Researcher: The target is a PqqD family protein from Streptococcus, possibly a single domain of it: MFNKESKSRLKIIKQDTGAIVFDKNQGIYFQTNDVGVKILELLSKNESEEEIVSAISVAYSIEIDVAKQDVKDFIQSLKKGGL

The starting binder is a nanobody: QVQLQESGGGLVQAGGSLRLSCAVSGSTFRINGYGWYRQAPGKQREFVASITTSGSTKYRDSVKGRFTISRDNAKNTVYLQMNSLKPEDTAVYYCNAGERVSRFIVNRFPYWGQGTQVTVSS

A model of the two together, with the target as the first chain:
Amino acid sequence: MFNKESKSRLKIIKQDTGAIVFDKNQGIYFQTNDVGVKILELLSKNESEEEIVSAISVAYSIEIDVAKQDVKDFIQSLKKGGL
Amino acid sequence: QVQLQESGGGLVQAGGSLRLSCAVSGSTFRINGYGWYRQAPGKQREFVASITTSGSTKYRDSVKGRFTISRDNAKNTVYLQMNSLKPEDTAVYYCNAGERVSRFIVNRFPYWGQGTQVTVSS
Repeated sequence: MFNKESKSRLKIIKQDTGAIVFDKNQGIYFQTNDVGVKILELLSKNESEEEIVSAISVAYSIEIDVAKQDVKDFIQSLKKGGL
Repeated sequence: QVQLQESGGGLVQAGGSLRLSCAVSGSTFRINGYGWYRQAPGKQREFVASITTSGSTKYRDSVKGRFTISRDNAKNTVYLQMNSLKPEDTAVYYCNAGERVSRFIVNRFPYWGQGTQVTVSS
């Protein structure tokens, strides 16, 4: 579950494409692509998962069921390694 | 398991150049990318450059045009060529290696070297 305090733990260093992200709690860097950056931005604005799925579907011309799975997978990946 | 060992640091005058090397050993089958980071005393570790195994590179804005990351696959070594060095580049430089986690988290960087000191005097 991603809340306001959890959002402040990630430092996002945007690049021309994607981002380098630092997880302050784990002391770990990760690299994400453009879709990941968009999901992180929408999470930071307290958008619901349903709203994020819709936005990703439109922005990247992805079928809604695929976008739903993509967003679910991304959020699950953030939870790996103790998020 | 992957081990990383940096070398090539030292003391250099402002405007000078250094080439850092990162020797990579161990099981690299799952590695998808490498990076250089730096940390000055009392500051957070900061991203400098990254390179994927396909050769795509990224740079911190303040080093673009001065620093170049590269790989030599045959030697299993990652390099950071640092030109036009400034006192603010003074830091311990660390290389790291990452594995793909998912199609969106392209690299997660758990493997780190011990670091090499770079000191740029004016």

Where do they meet?

Modeller: Numbering each chain sequentially, the nanobody's CDR3 loop runs along the target strand from Tyr29 to Thr32 and reaches helices carrying Val35, Asp70, Phe74 and Ser77. CDR2 meets target Gln15 and Thr17, while the framework touches target Ile20 and Tyr29. All structures and binding effects here are computed, and only experiments could confirm them.

Researcher: The starting nanobody is our incumbent, the design to beat. What do S102D and R103Y do to it?

Modeller: In CDR3, Ser102 hydrogen-bonds to target Ser77. Arg103 forms a salt bridge with target Asp70 and a backbone hydrogen bond to Asn33. Predicted affinity falls sharply, and no reliable pose emerges. Trading a positive charge for a negative one near Asp70 is probably unfavourable.

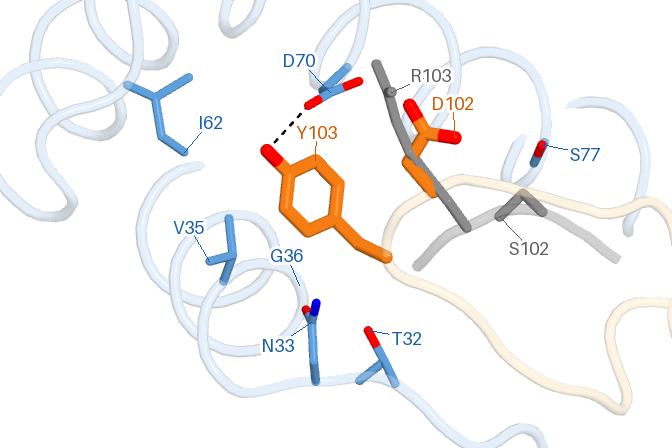
S102D and R103Y near target Asn33, Asp70 and Ser77, with old side chains gray, new ones orange and target residues blue. Each close-up shows one of several predicted models, with close polar atoms joined by dashes; only those that persist from model to model count as bonds in the text.

Researcher: What about R103H with I105L?

Modeller: Arg103 supplies that salt bridge, and its CDR3 neighbour Ile105 rests against target Phe30, Phe74 and Ser77. The pair is predicted to weaken binding, with an uncertain pose. Histidine is shorter than arginine and mostly uncharged, while leucine branches differently from isoleucine, so either could be responsible.

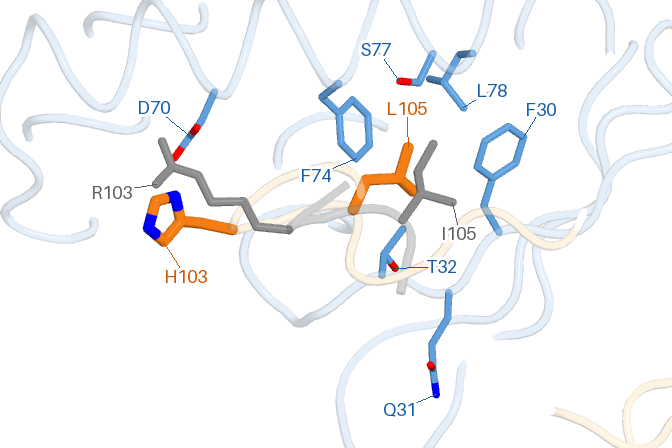
R103H and I105L beside target Phe30, Asp70, Phe74 and Ser77.

Researcher: And Y59Q with F104W?

Modeller: Tyr59, in CDR2, has no consistent target contact. Phe104, in CDR3, nestles against target Val35, Asp70 and Phe74, its backbone bonding to Thr32 and Asn33. Predicted affinity is lower, and the placement is unclear. Tryptophan may be too bulky, though Y59Q could also matter.

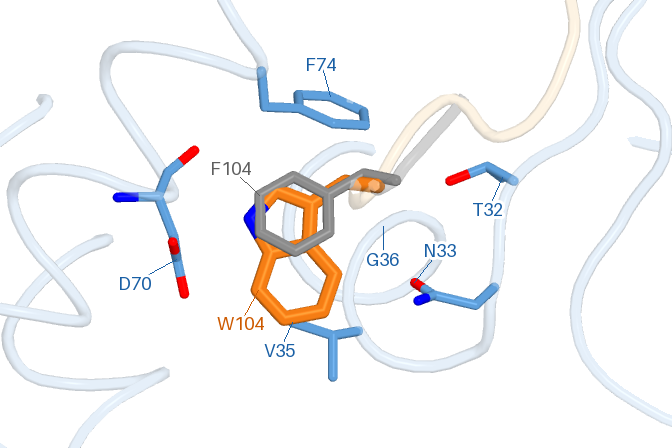
F104W among target Thr32, Asn33, Val35, Asp70 and Phe74.

Researcher: How does F109Y fare alone?

Modeller: Phe109, in CDR3, lies against target Tyr29 and Phe30 and pairs backbones with Tyr29. The replacement is predicted to be strongly deleterious, leaving no dependable pose. Tyrosine adds only a hydroxyl, which may lack room or a bonding partner in this aromatic patch.

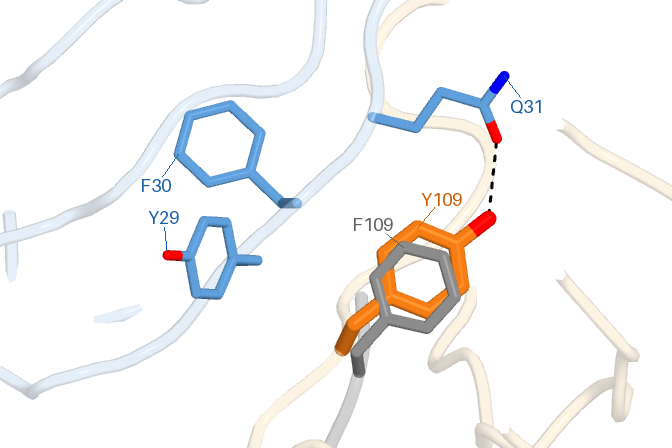
F109Y beside target Tyr29, Phe30 and Gln31.

Researcher: What happens with V101L and F104L?

Modeller: Val101, in CDR3, only grazes target Ser77, while Phe104 occupies the pocket by target Val35, Asp70 and Phe74. Predicted affinity rises substantially, making this the incumbent. Leu101 reaches target Gly82. Leu104 keeps the pocket contacts and the bond to Thr32, but loses the one to Asn33. Longer reach at 101 or an easier fit at 104 could explain the gain.

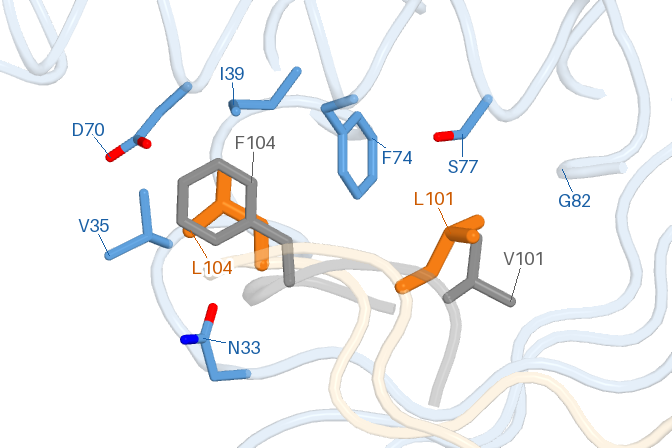
V101L and F104L near target Val35, Asp70, Phe74 and Gly82.

Researcher: What does V106Y do?

Modeller: Val106, in CDR3, touches target Gln31 and pairs with its backbone. By the model, the variant is much less likely to bind. Tyr106 keeps both interactions and also touches target Thr32, so the contacts don't explain the loss. Valine's preference for a strand conformation may matter.

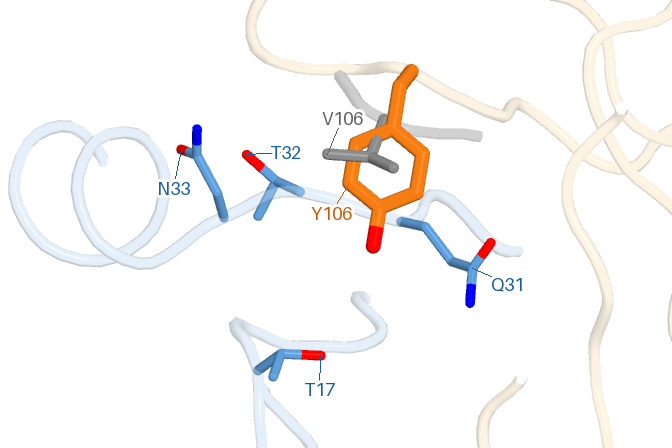
V106Y near target Thr17, Gln31, Thr32 and Asn33.

Researcher: Suppose we combine L104F and R108L?

Modeller: Leu104 sits in the pocket. Arg108, in CDR3, now touches target Ile28 and Gly82 and hydrogen-bonds to the backbone of Gly81. Predicted affinity drops steeply, without a trustworthy pose. Leucine cannot make that side-chain bond, and phenylalanine may suit the pocket less well.

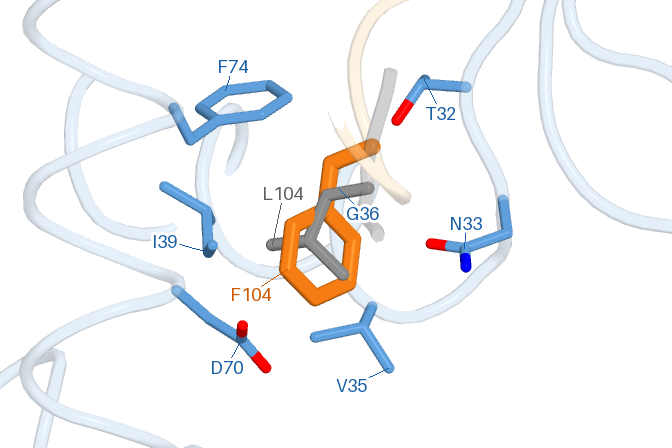
L104F, overlaid on the incumbent's pose, near target Val35, Asp70 and Phe74.

Researcher: And R103Y with L104I?

Modeller: Both old residues contact target Asp70, Arg103 through its salt bridge and Leu104 from the pocket. Predicted affinity is far lower, and the complex is poorly defined. Losing the charge is a plausible cause, as is isoleucine's branching close to the backbone.

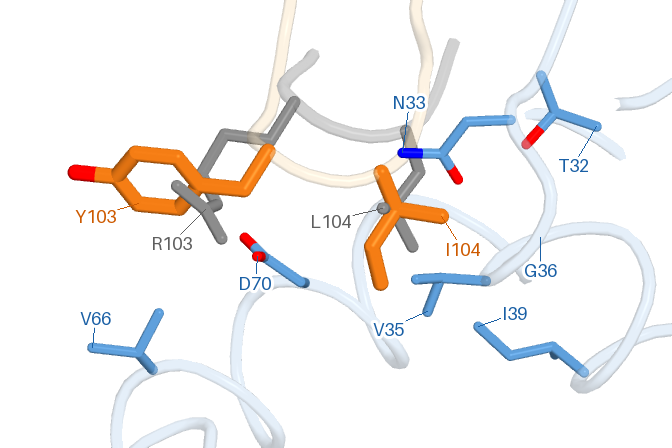
R103Y and L104I near target Asn33, Val35 and Asp70.

Researcher: What comes of T52S?

Modeller: Thr52, in CDR2, just brushes target Gln31. This replacement is predicted to strengthen binding and joins the incumbent. Ser52 has no persistent target contact, and the nanobody's Val106 stops resting against Gln31. These contacts offer no clear reason for the improvement.

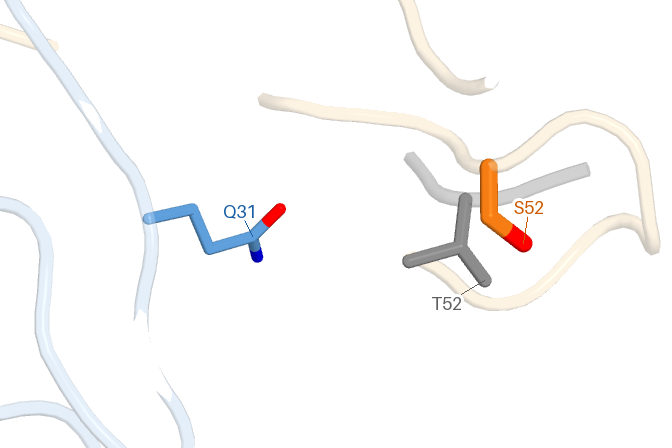
T52S near target Gln31.

Researcher: How about N107A?

Modeller: Asn107, in CDR3, hydrogen-bonds to target Gln31 through both backbone and side chain. Predicted affinity falls a long way, and the pose becomes doubtful. Alanine lacks the side-chain amide, which probably helps hold the loop against the target strand.

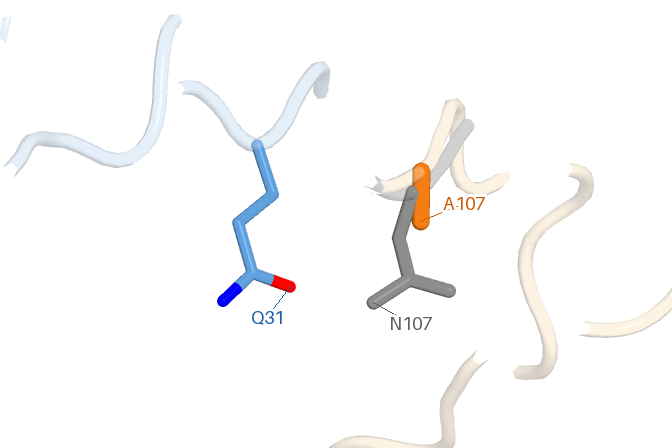
N107A beside target Gln31.

Researcher: What if I105R accompanies F109L?

Modeller: Ile105 and Phe109 both lean on target Phe30, with Ile105 also touching Phe74 and Phe109 touching Tyr29. Together the replacements are predicted to weaken binding greatly, and no convincing pose appears. A charge among aromatic rings could be costly, as could losing the flat ring at 109.

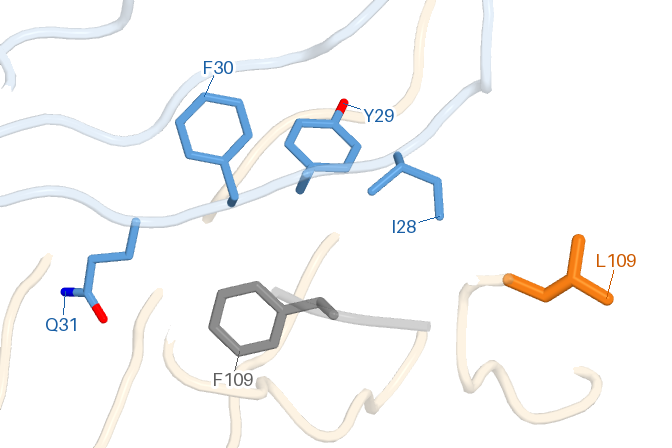
F109L, overlaid on the incumbent's pose, beside target Tyr29 and Phe30.

Researcher: And L101R with F109V?

Modeller: In this incumbent, Leu101 only skims target Ser77, while Phe109 covers target Tyr29 and Phe30. The model makes binding far less likely and cannot settle on a placement. Valine may be too small to cover that patch, although the new arginine could share the blame.

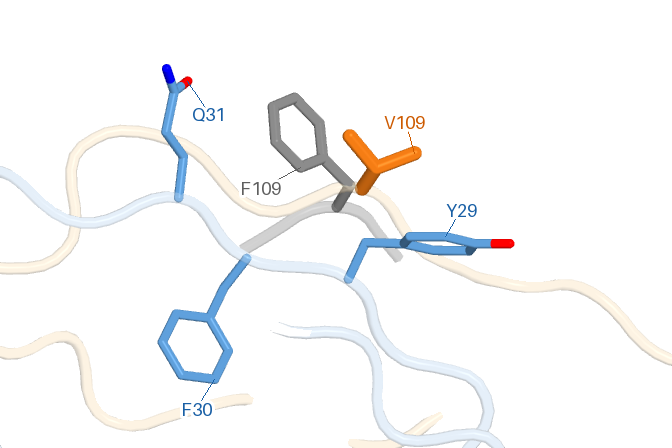
F109V beside target Tyr29, Phe30 and Gln31.

Researcher: How does the trial of R103K and N107T go?

Modeller: Arg103 bridges to target Asp70, and Asn107 bonds to target Gln31. The combination is predicted to be highly deleterious, with the pose unresolved. Keeping a positive charge and a polar group is not enough here, perhaps because arginine's forked tip or asparagine's reach is needed.

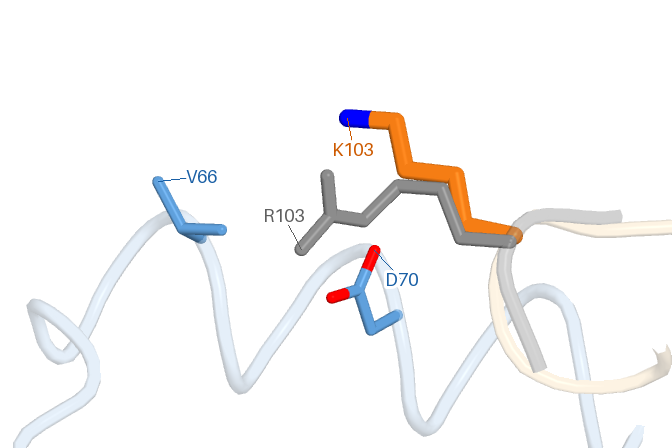
R103K near target Val66 and Asp70.

Researcher: What about I105Y and F109R?

Modeller: Ile105 and Phe109 form the hydrophobic contact around target Phe30. Predicted affinity is much lower, and the binding geometry is uncertain. Tyrosine may crowd position 105, while arginine would bring a charge to the aromatic patch.

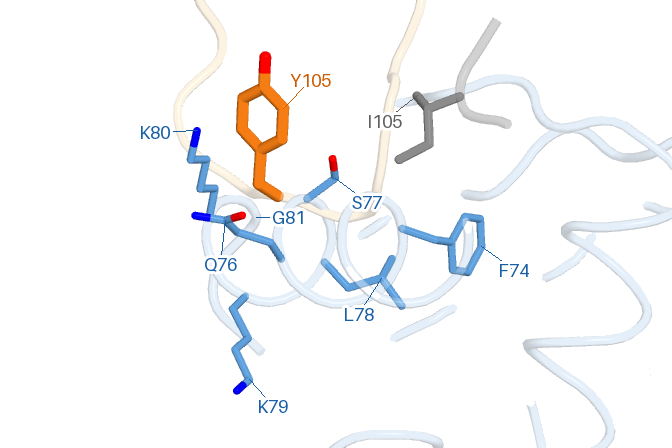
I105Y, overlaid on the incumbent's pose, near target Phe74, Ser77 and Leu78.

Researcher: What do S102N and L104H do?

Modeller: Ser102 now makes only slight contact with target Asp73. Leu104 touches target Val35, Asp70 and Phe74 and bonds to Thr32 through its backbone. Predicted affinity is higher, so both replacements enter the incumbent. Asn102 rests on target Asp73 and hydrogen-bonds to Ser77. His104 keeps leucine's contacts, restores backbone pairing with target Asn33, and adds hydrogen bonds to Asn33 and Asp70. The nanobody's Val106 also regains its packing against Gln31. A compact polar ring plausibly suits this partly polar pocket, but Asn102 may contribute too.

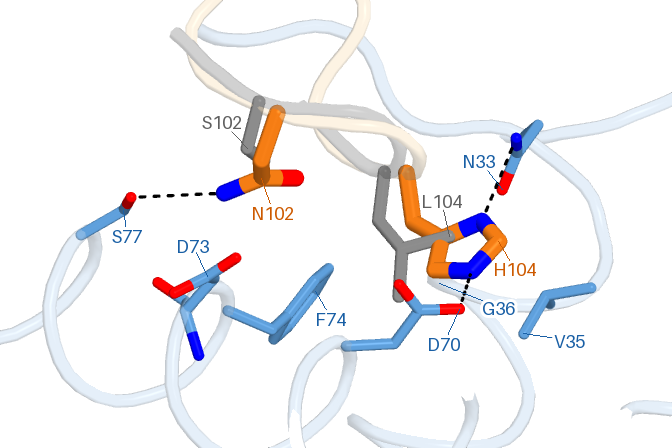
S102N and L104H among target Asn33, Asp70, Asp73, Phe74 and Ser77.

Researcher: And K58Y?

Modeller: Lys58, in CDR2, lies along target Gln15 and hydrogen-bonds to Thr17. Predicted affinity falls markedly, and the pose is unreliable. A rigid ring probably cannot reproduce the reach of lysine's flexible chain and amino group.

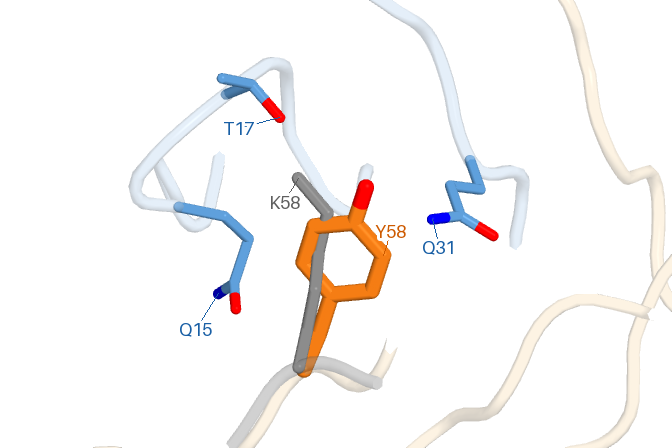
K58Y near target Gln15, Thr17 and Gln31.

Researcher: What happens with H104F and R108L?

Modeller: His104 fills the pocket and bonds to target Asn33 and Asp70, while Arg108 now touches target Leu83. These replacements are predicted to weaken binding severely, with no credible pose. Phenylalanine cannot make histidine's side-chain hydrogen bonds, though R108L, present in both trials that restore Phe104, may be responsible.

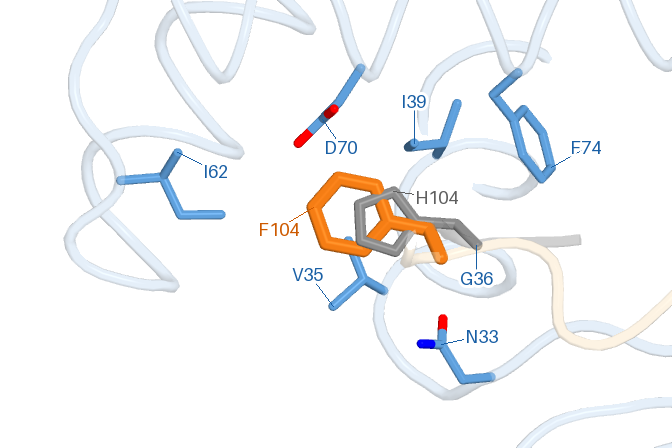
H104F among target Asn33, Val35, Asp70 and Phe74.

Researcher: Which design is best overall?

Modeller: The incumbent carrying T52S, V101L, S102N and F104H, the last by way of leucine. Its modelled interface is confident, and its predicted affinity is far higher than at the start.

Its sequence is: QVQLQESGGGLVQAGGSLRLSCAVSGSTFRINGYGWYRQAPGKQREFVASISTSGSTKYRDSVKGRFTISRDNAKNTVYLQMNSLKPEDTAVYYCNAGERLNRHIVNRFPYWGQGTQVTVSS

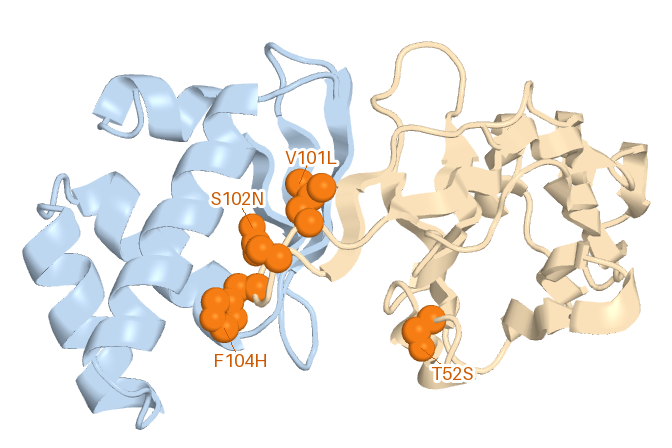
The final complex, with the target pale blue, the nanobody pale orange and side chains that differ from the start as orange spheres.

Researcher: So what does this target want from a binder?

Modeller: The predictions favor a CDR3 paired with the target strand at Gln31, using a compact Val106 and the amide of Asn107. They favor hydrophobic Ile105 and Phe109 around target Phe30, Arg103 opposite target Asp70, and a medium-sized residue at 104, best a histidine that can bond to target Asn33 and Asp70. Leu101 and Asn102 accompany the gains, and Arg108 seems worth keeping, though none of the replacements at 101 to 105 or at 108 is tested alone.

Outside CDR3, they favor Lys58 reaching target Thr17 and a small serine at 52, with framework Tyr37, Arg45 and Phe47 against target Tyr29 and Ile20. The clearest things to avoid are tyrosine at 58, 106 or 109 and alanine at 107. Paired replacements also warn, less directly, against losing Arg103, enlarging residue 104, or putting charge at 105 or 109.